Designing an antibody Fv against an anti-anti-sigma factor

The target, an anti-anti-sigma factor (or one domain of it) from a Gammaproteobacteria bacterium: MAEPQLVENGDGSWLLQGELDFASVPSVLKHAGVNMLGKEQITVDLKGVTRADSAGLALLVEWLRESESAGNSIKFVNVPAQLLSIARVCGLEEILSLN

The starting Fv: VH: QVQLQQSGPELVRPGASVKISCKASGYGSTRFLMNWVKQRPGQGLEWIGWIDSLFGETKYNEKFKGKATLTVDKSSSTAFMQLSSLTSEDSAVYFCATKRGLSRTYWGQGTTVTVSS VL: DIVMTQAAFSNPVTLGTSASISCRSSKSLLDSNGYNNLYWYLQRPGQSPQLLIYRASNRGSGVPDRFSGSGSGTDFALRISRVEAEDVGVYYCGQENRDTQTFGTGTKLELK

Folding the sequences together gives this model.
């Protein structure tokens, strides 16, 4: 199972790649906490996400919560249709599109 | 710039309730997390709780559970705190506060609540 | 529950000299990301509090560089170099984590 990667592009944007599931999400959470979530403005590009389930959605929601708590801005771009469909079923569609 | 404008002073009787407002302006987003803080005359700061505008999630200092109720009106960017069953111990200045990044914390001007018989 | 302890008064200081204010936490404030989640605030007479230091050692926006924070874990200090008249007030340390905030009892800075 390929480990997901979170890679900084040097302009305050980040590329999230790989498969997001219950096995893989914890490592991405730790990496983001050390490297990404201290920034005041963050853009996360999900074009490299090849598969995601409800753990992937939970990851995005957790990042929104952490950013709001610090008064930081985070937005998600190129969100896979599968995640948008899960978000819609869970009533989280508006939250993901606010970014 | 972010500004927090609180409602005016309140003079109330014991046993009554009061609702204090805190309107955020200058925010570029509908998302905020609002803290509430109590300060009795000549005393220190006491955290009451927070509410987020995104999920409506709240956290309370255990001391204030049942005393304070936090709500938000996202469309007007206004947070509210209701204090119930007022006693003289509730006489204080109440502040709202929020962050814009970790380096900037904005505080309202304070709302004085006076509970007198 | 985390208890934050401060002395009620600093030693009185002369304008232009240094002051130091201590804060102790009943539990370590060092998080899993290596940050000490301790904050310093100043409340001048008749005013709302204002942020001075975030995460133990970082100055808030617009805060003069004569203010500095230090410490880790449970023991923290705020240092004010070259104290000015506008620095008179009560200094609060505070901790916050994802769920709660706790303030110290406050230390009043007095001039000689």
């Amino acid at each position: 199972m390929a480990e997901p990667q979170l890679v900084e592009n040097g302009d305050g944007s980040w590329l999230l790649q790989g498969e997001l599931d219950f096995a893989s999400v914890p490592s991405v959470l730790k990496h983001a906490g050390v490297n990404m979530l201290g920034k005041e403005q963050i853009t996360v590009d999900l074009k490299g996400v090849t598969r995601a389930d409800s753990a992937g959605l939970a990851l995005l929601v957790e990042w929104l919560r952490e950013s709001e708590s610090a008064g930081n801005s985070i937005k998600f771009v190129n969100v896979p249709a599968q995640l948008l469909s899960i978000a819609r079923v869970c009533g989280l569609e508006e939250i993901l599109s606010l970014n | 710039q972010v500004q927090l404008q609180q409602s005016g002073p309140e003079l109330v009787r014991p046993g009554a309730s009061v609702k204090i407002s805190c309107k955020a302006s200058g925010y570029g987003s509908t998302r905020f997390l609002m803290n509430w803080v109590k300060q009795r005359p000549g005393q220190g700061l006491e955290w009451i709780g927070w509410i987020d505008s995104l999920f409506g999630e709240t956290k309370y200092n255990e001391k204030f559970k049942g005393k304070a109720t936090l709500t938000v009106d996202k469309s007007s960017s206004t947070a509210f705190m209701q204090l119930s069953s007022l006693t003289s111990e509730d006489s204080a200045v109440y502040f709202c506060a929020t962050k814009r990044g970790l380096s900037r914390t904005y505080w309202g001007q304070g709302t004085t609540v006076t509970v007198s018989s | 529950d985390i208890v934050m302890t401060q002395a009620a008064f600093s030693n009185p200081v002369t304008l232009g000299t240094s002051a130091s204010i201590s804060c102790r936490s009943s539990k370590s404030l060092l998080d899993s990301n290596g940050y000490n989640n301790l904050y310093w605030y100043l409340q001048r007479p008749g005013q709302s509090p204002q942020l001075l230091i975030y995460r133990a050692s970082n100055r808030g926006s617009g805060v003069p560089d004569r203010f500095s924070g230090s410490g880790s874990g449970t023991d923290f200090a705020l240092r004010i170099s070259r104290v000015e008249a506008e620095d008179v007030g009560v200094y609060y340390c505070g901790q916050e984590n994802r769920d709660t905030q706790t303030f110290g009892t406050g230390t009043k800075l007095e001039l000689k």

Binder residues are labelled heavy or light and numbered sequentially along each chain; all others belong to the target. Every structure and outcome here is a prediction, with no measured affinity behind it.

The site centres on a target helix bearing E62, L64, R65, E68, S69 and A70, with G33, E40, G71 and I95 nearby. At the start, heavy CDR-H2 lies against this helix and I95, with heavy E57 forming a salt bridge to R65. Heavy CDR-H3 meets A70, G71 and E40, while the light chain reaches G33 and E62. Each variant is built from and compared with the working design, initially the starting Fv.

1. Problem: What follows from heavy R31K with heavy R104S? Solution: The pair is predicted to impair binding. In the working design, heavy R31 only grazes the area around L64 and E68, whereas heavy R104 forms a salt bridge with E40. Serine cannot supply that charge, a plausible cost, but the variant's placement is too uncertain to confirm it.

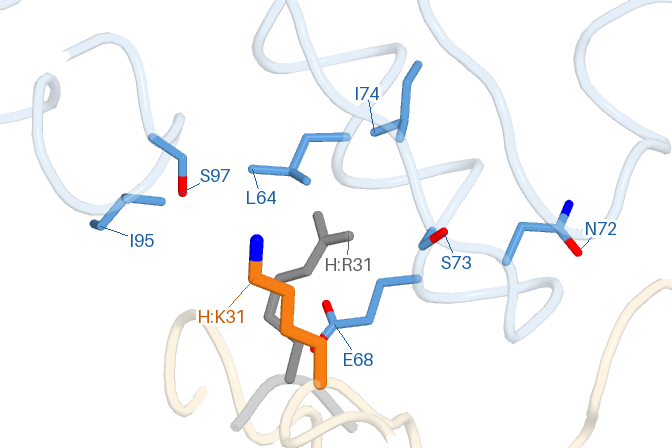
Heavy R31K near target L64, E68 and N72, with the old side chain gray, the new one orange and target residues blue. These views use one predicted model apiece and draw its polar contacts as dashes; only those that persist from model to model count as bonds in the text.

2. Problem: How do heavy G101L and heavy S103H fare? Solution: This variant is predicted to bind worse. Heavy G101 makes backbone hydrogen bonds with A70 and G71, and heavy S103 skims E40. Larger side chains may crowd this close approach, although no reliable model of the new complex emerges.

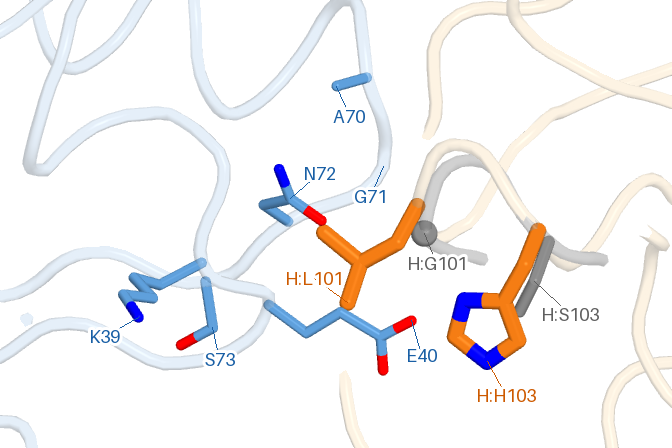
Heavy G101L and S103H, overlaid on the earlier design's pose, near target E40, A70 and G71.

3. Problem: What is the effect of heavy S53D plus heavy R104I? Solution: Together they are predicted to be damaging. Heavy S53 sits at the edge of E68, where aspartate could be repelled, and isoleucine cannot replace the salt bridge from heavy R104 to E40. Both changes plausibly suit an acidic surface poorly, but the variant's contacts are unresolved.

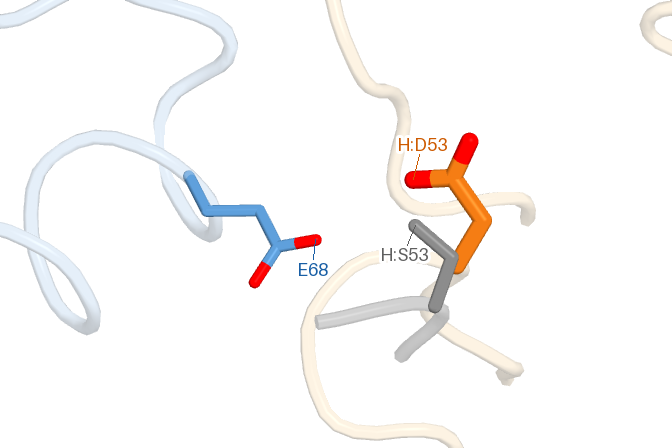
Heavy S53D beside target E68.

4. Problem: What happens with tyrosine at two positions, heavy L33Y and heavy K99Y? Solution: The model predicts worse binding. Heavy L33 rests against S69 and heavy K99 against A70. Aromatic rings may be too bulky there, though without a dependable pose this remains an inference.

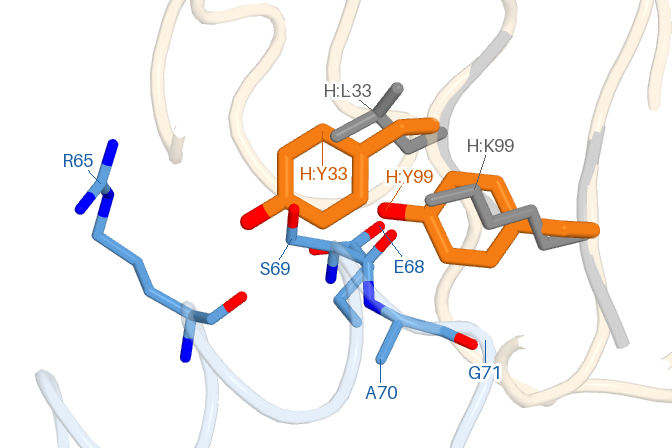
Heavy L33Y and K99Y, overlaid on the earlier design's pose, near target E68, S69 and A70.

5. Problem: How does heavy F32L combine with heavy L33M? Solution: The combination is predicted to impair binding. Heavy F32 brushes E68, and heavy L33 lies against S69. Both replacements stay hydrophobic and the variant cannot be placed with confidence, so the contacts offer no clear explanation.

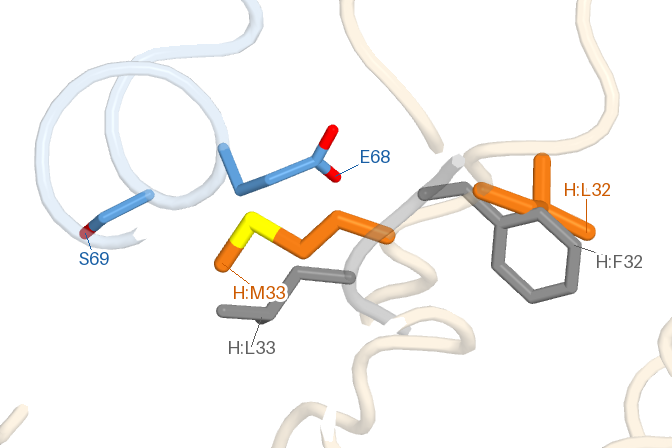
Heavy L33M and F32L near target E68 and S69.

6. Problem: What do heavy L54V and heavy S103D do? Solution: They are predicted to be damaging. Heavy L54 covers hydrophobic L64 and I95, which the shorter valine might reach less well. Aspartate at heavy 103 would bring a negative charge near E40. Either could matter, and the new binding geometry is uncertain.

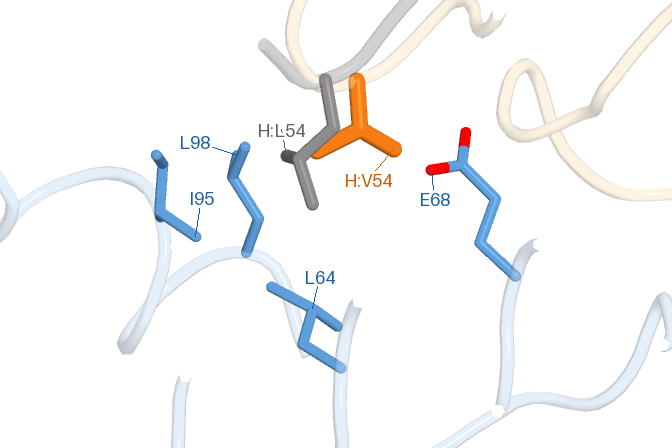
Heavy L54V near target L64, E68 and I95.

7. Problem: What comes of exchanging basic residues through heavy K99R and heavy R100K? Solution: The exchange is predicted to bind worse. Heavy K99 leans on A70, while heavy R100 has only glancing contact with A70 and G71. Charge is conserved, so side-chain shape may matter, but no trustworthy pose shows how.

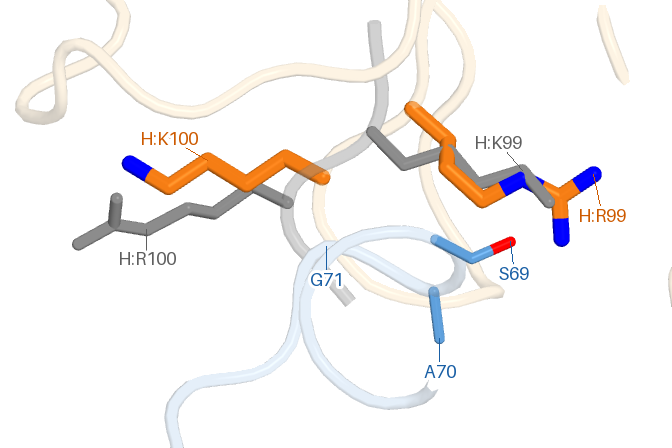
Heavy K99R and R100K near target S69, A70 and G71.

8. Problem: How does a variant with heavy F32I and heavy L102Q compare? Solution: Binding is predicted to be worse. Heavy F32 is marginal to E68, but heavy L102 sits against the methyl group of A70. Polar glutamine may be a poorer partner for that group, though the variant's own contacts cannot be established.

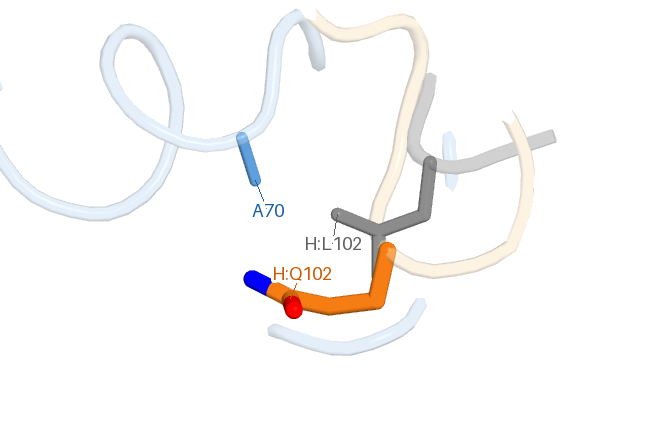
Heavy L102Q beside target A70.

9. Problem: What results from heavy K99V with heavy G101W? Solution: These changes are predicted to impair binding. Valine shortens the side chain that meets A70, and tryptophan adds great bulk where glycine's backbone bonds to A70 and G71. Crowding is a reasonable guess, with no secure pose to check it against.

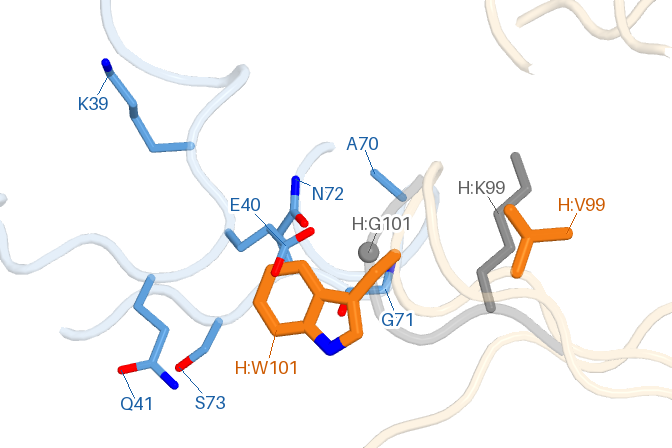
Heavy G101W and K99V, overlaid on the earlier design's pose, near target E40, A70, G71 and N72.

10. Problem: And heavy K99T with heavy G101P? Solution: This pair is also predicted to be damaging, and its placement is again doubtful. Threonine has less reach toward A70 than lysine, while proline restricts the backbone and lacks an amide hydrogen. Leucine, tryptophan and proline at heavy 101 all appear in losing variants, suggesting that glycine suits the approach to G71, although none is tested alone.

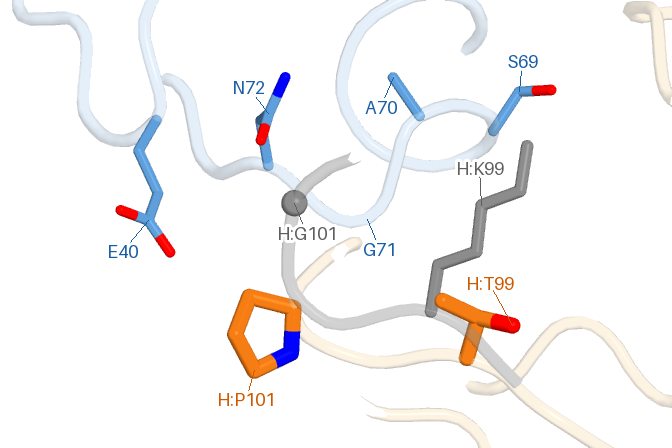
Heavy G101P and K99T near target S69, A70 and G71.

11. Problem: What is the effect of heavy D52S with light N33Y? Solution: The variant is predicted to bind far better and becomes the working design. Heavy D52 holds a negative charge close to E68; serine removes that mismatch and hydrogen-bonds to E68 instead. Light N33 meets only G33, whereas tyrosine spreads across K30, G33 and V34. Heavy L33 also gains contact with E68. Relieved repulsion and broader packing probably both help, but their shares cannot be separated.

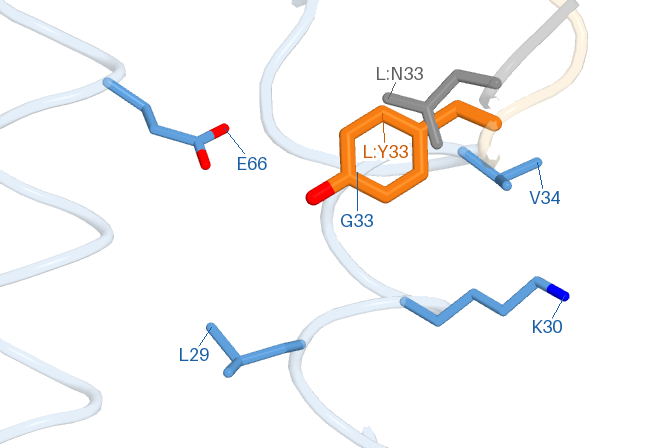
Light N33Y near target K30, G33 and V34.

12. Problem: What follows from heavy F55L and light Y33K? Solution: They are predicted to impair binding, so the working design stands. Heavy F55 covers V61, L64, R65 and I95, while leucine retains only R65 and I95. Lysine at light 33 gains a salt bridge with E66 but gives up tyrosine's contacts with K30, G33 and V34. The charge pair apparently does not repay the loss of both rings' packing.

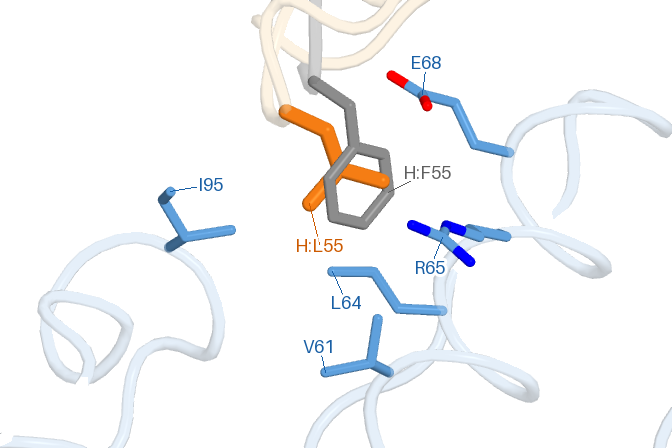
Heavy F55L near target V61, L64, R65 and I95.

13. Problem: How do heavy L33S and light T100S fare? Solution: The pair is predicted to be severely damaging and is not kept. Serine at heavy 33 trades leucine's packing against E68 and S69 for a hydrogen bond to the E68 backbone. Light Y35 gains contact with V34, while light 100 has no stable contact before or after. The lost leucine is the likelier cause, though an indirect light-chain effect is possible. With tyrosine and methionine also in losing variants, leucine's particular shape may matter here.

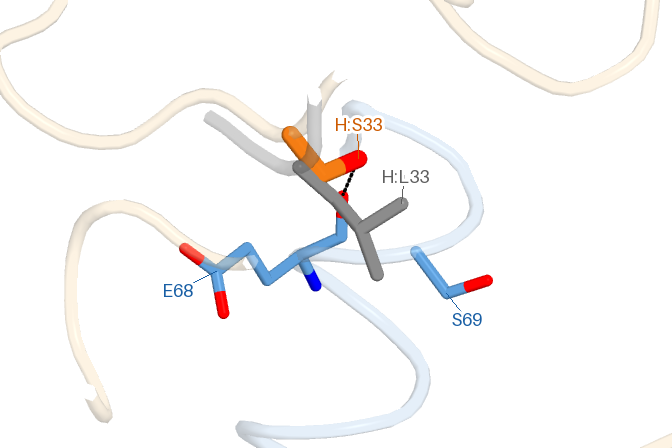
Heavy L33S beside target E68 and S69.

14. Problem: What happens with heavy L102V and light Y35F? Solution: The changes are predicted to be advantageous, and both enter the working design. Valine keeps leucine's contact with A70, extends it to N72 and hydrogen-bonds to both through its backbone. Light Y35 only skirts G33 and V34, whereas phenylalanine, lacking the hydroxyl, settles against nonpolar V34, L37 and G38. Heavy S103 gains hydrogen bonds to E40, and heavy F55 reaches E68. A closer fit seems to outweigh the loss of heavy L33's contact with S69 and of backbone bonds from heavy S53 and L54 to E68, though neither change can be credited alone.

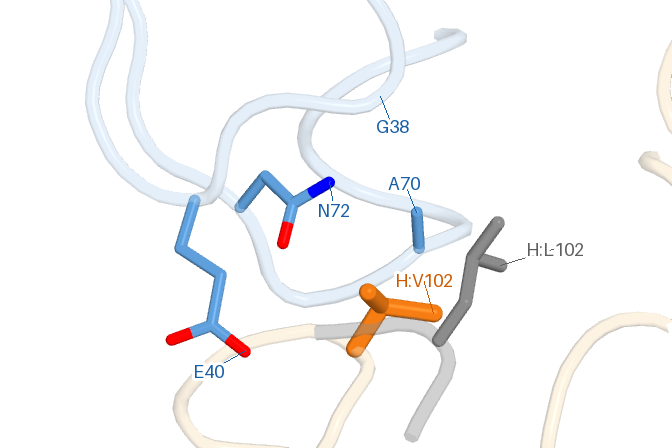
Heavy L102V near target G38, E40, A70 and N72.

15. Problem: What do heavy R100S and heavy V102G do? Solution: The variant is predicted to bind worse and is set aside. Heavy 100 grazes G71 either way. Glycine at heavy 102 keeps the backbone bonds to A70 and N72 but loses the side-chain packing. The heavy R104 salt bridge and heavy S103 backbone bond to E40 also disappear, as does heavy F55's contact with E68. Heavy L33 regains S69 and heavy L54 its bond to E68, evidently without compensating. A compact hydrophobic residue at heavy 102 may steady the loop, though removing the arginine could also contribute.

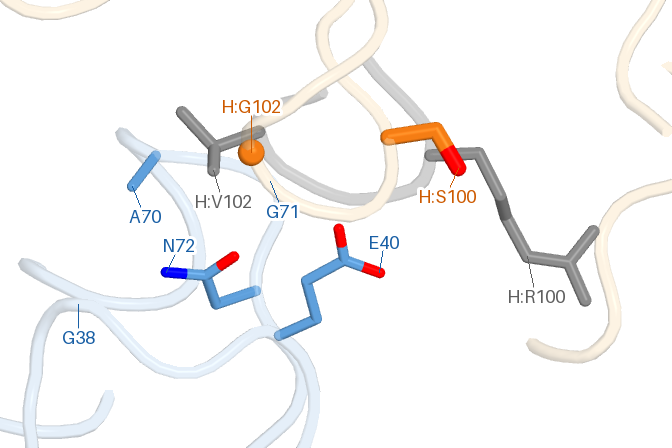
Heavy V102G and R100S near target E40, A70, G71 and N72.

The best design overall is variant 14, carrying heavy D52S and L102V with light N33Y and Y35F. Its interface is modelled with confidence, and it is predicted to bind far better than the start.

Its sequence: VH: QVQLQQSGPELVRPGASVKISCKASGYGSTRFLMNWVKQRPGQGLEWIGWISSLFGETKYNEKFKGKATLTVDKSSSTAFMQLSSLTSEDSAVYFCATKRGVSRTYWGQGTTVTVSS VL: DIVMTQAAFSNPVTLGTSASISCRSSKSLLDSYGFNNLYWYLQRPGQSPQLLIYRASNRGSGVPDRFSGSGSGTDFALRISRVEAEDVGVYYCGQENRDTQTFGTGTKLELK

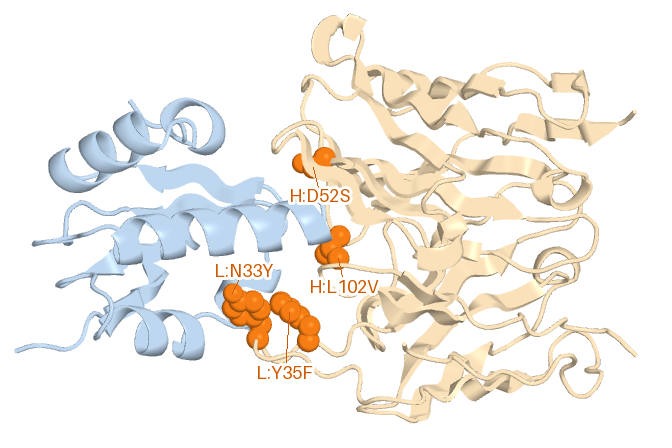
The final complex, with the target pale blue, the binder pale orange and side chains that differ from the start as orange spheres.

The predictions favor hydrophobic cover at several places on this target: leucine at heavy 54 and phenylalanine at heavy 55 over L64 and I95, leucine at heavy 33 against E68, and aromatic rings at light 33 and 35 across G33 to G38. At A70 to N72 they favor glycine at heavy 101 and compact valine at heavy 102, which allow backbone hydrogen bonds, with lysine retained at heavy 99.

Around these contacts, the favored design places neutral serines at heavy 52 and 103 beside E68 and E40. Salt bridges join heavy R104 to E40, heavy E57 to R65, light R98 to E62 and E66, and light R55 to E66. Since every change is tested in a pair, individual preferences remain inferences. The predictions argue against acidic side chains near E68 or E40, bulk at heavy 101, and giving up close packing for an isolated hydrogen bond or salt bridge.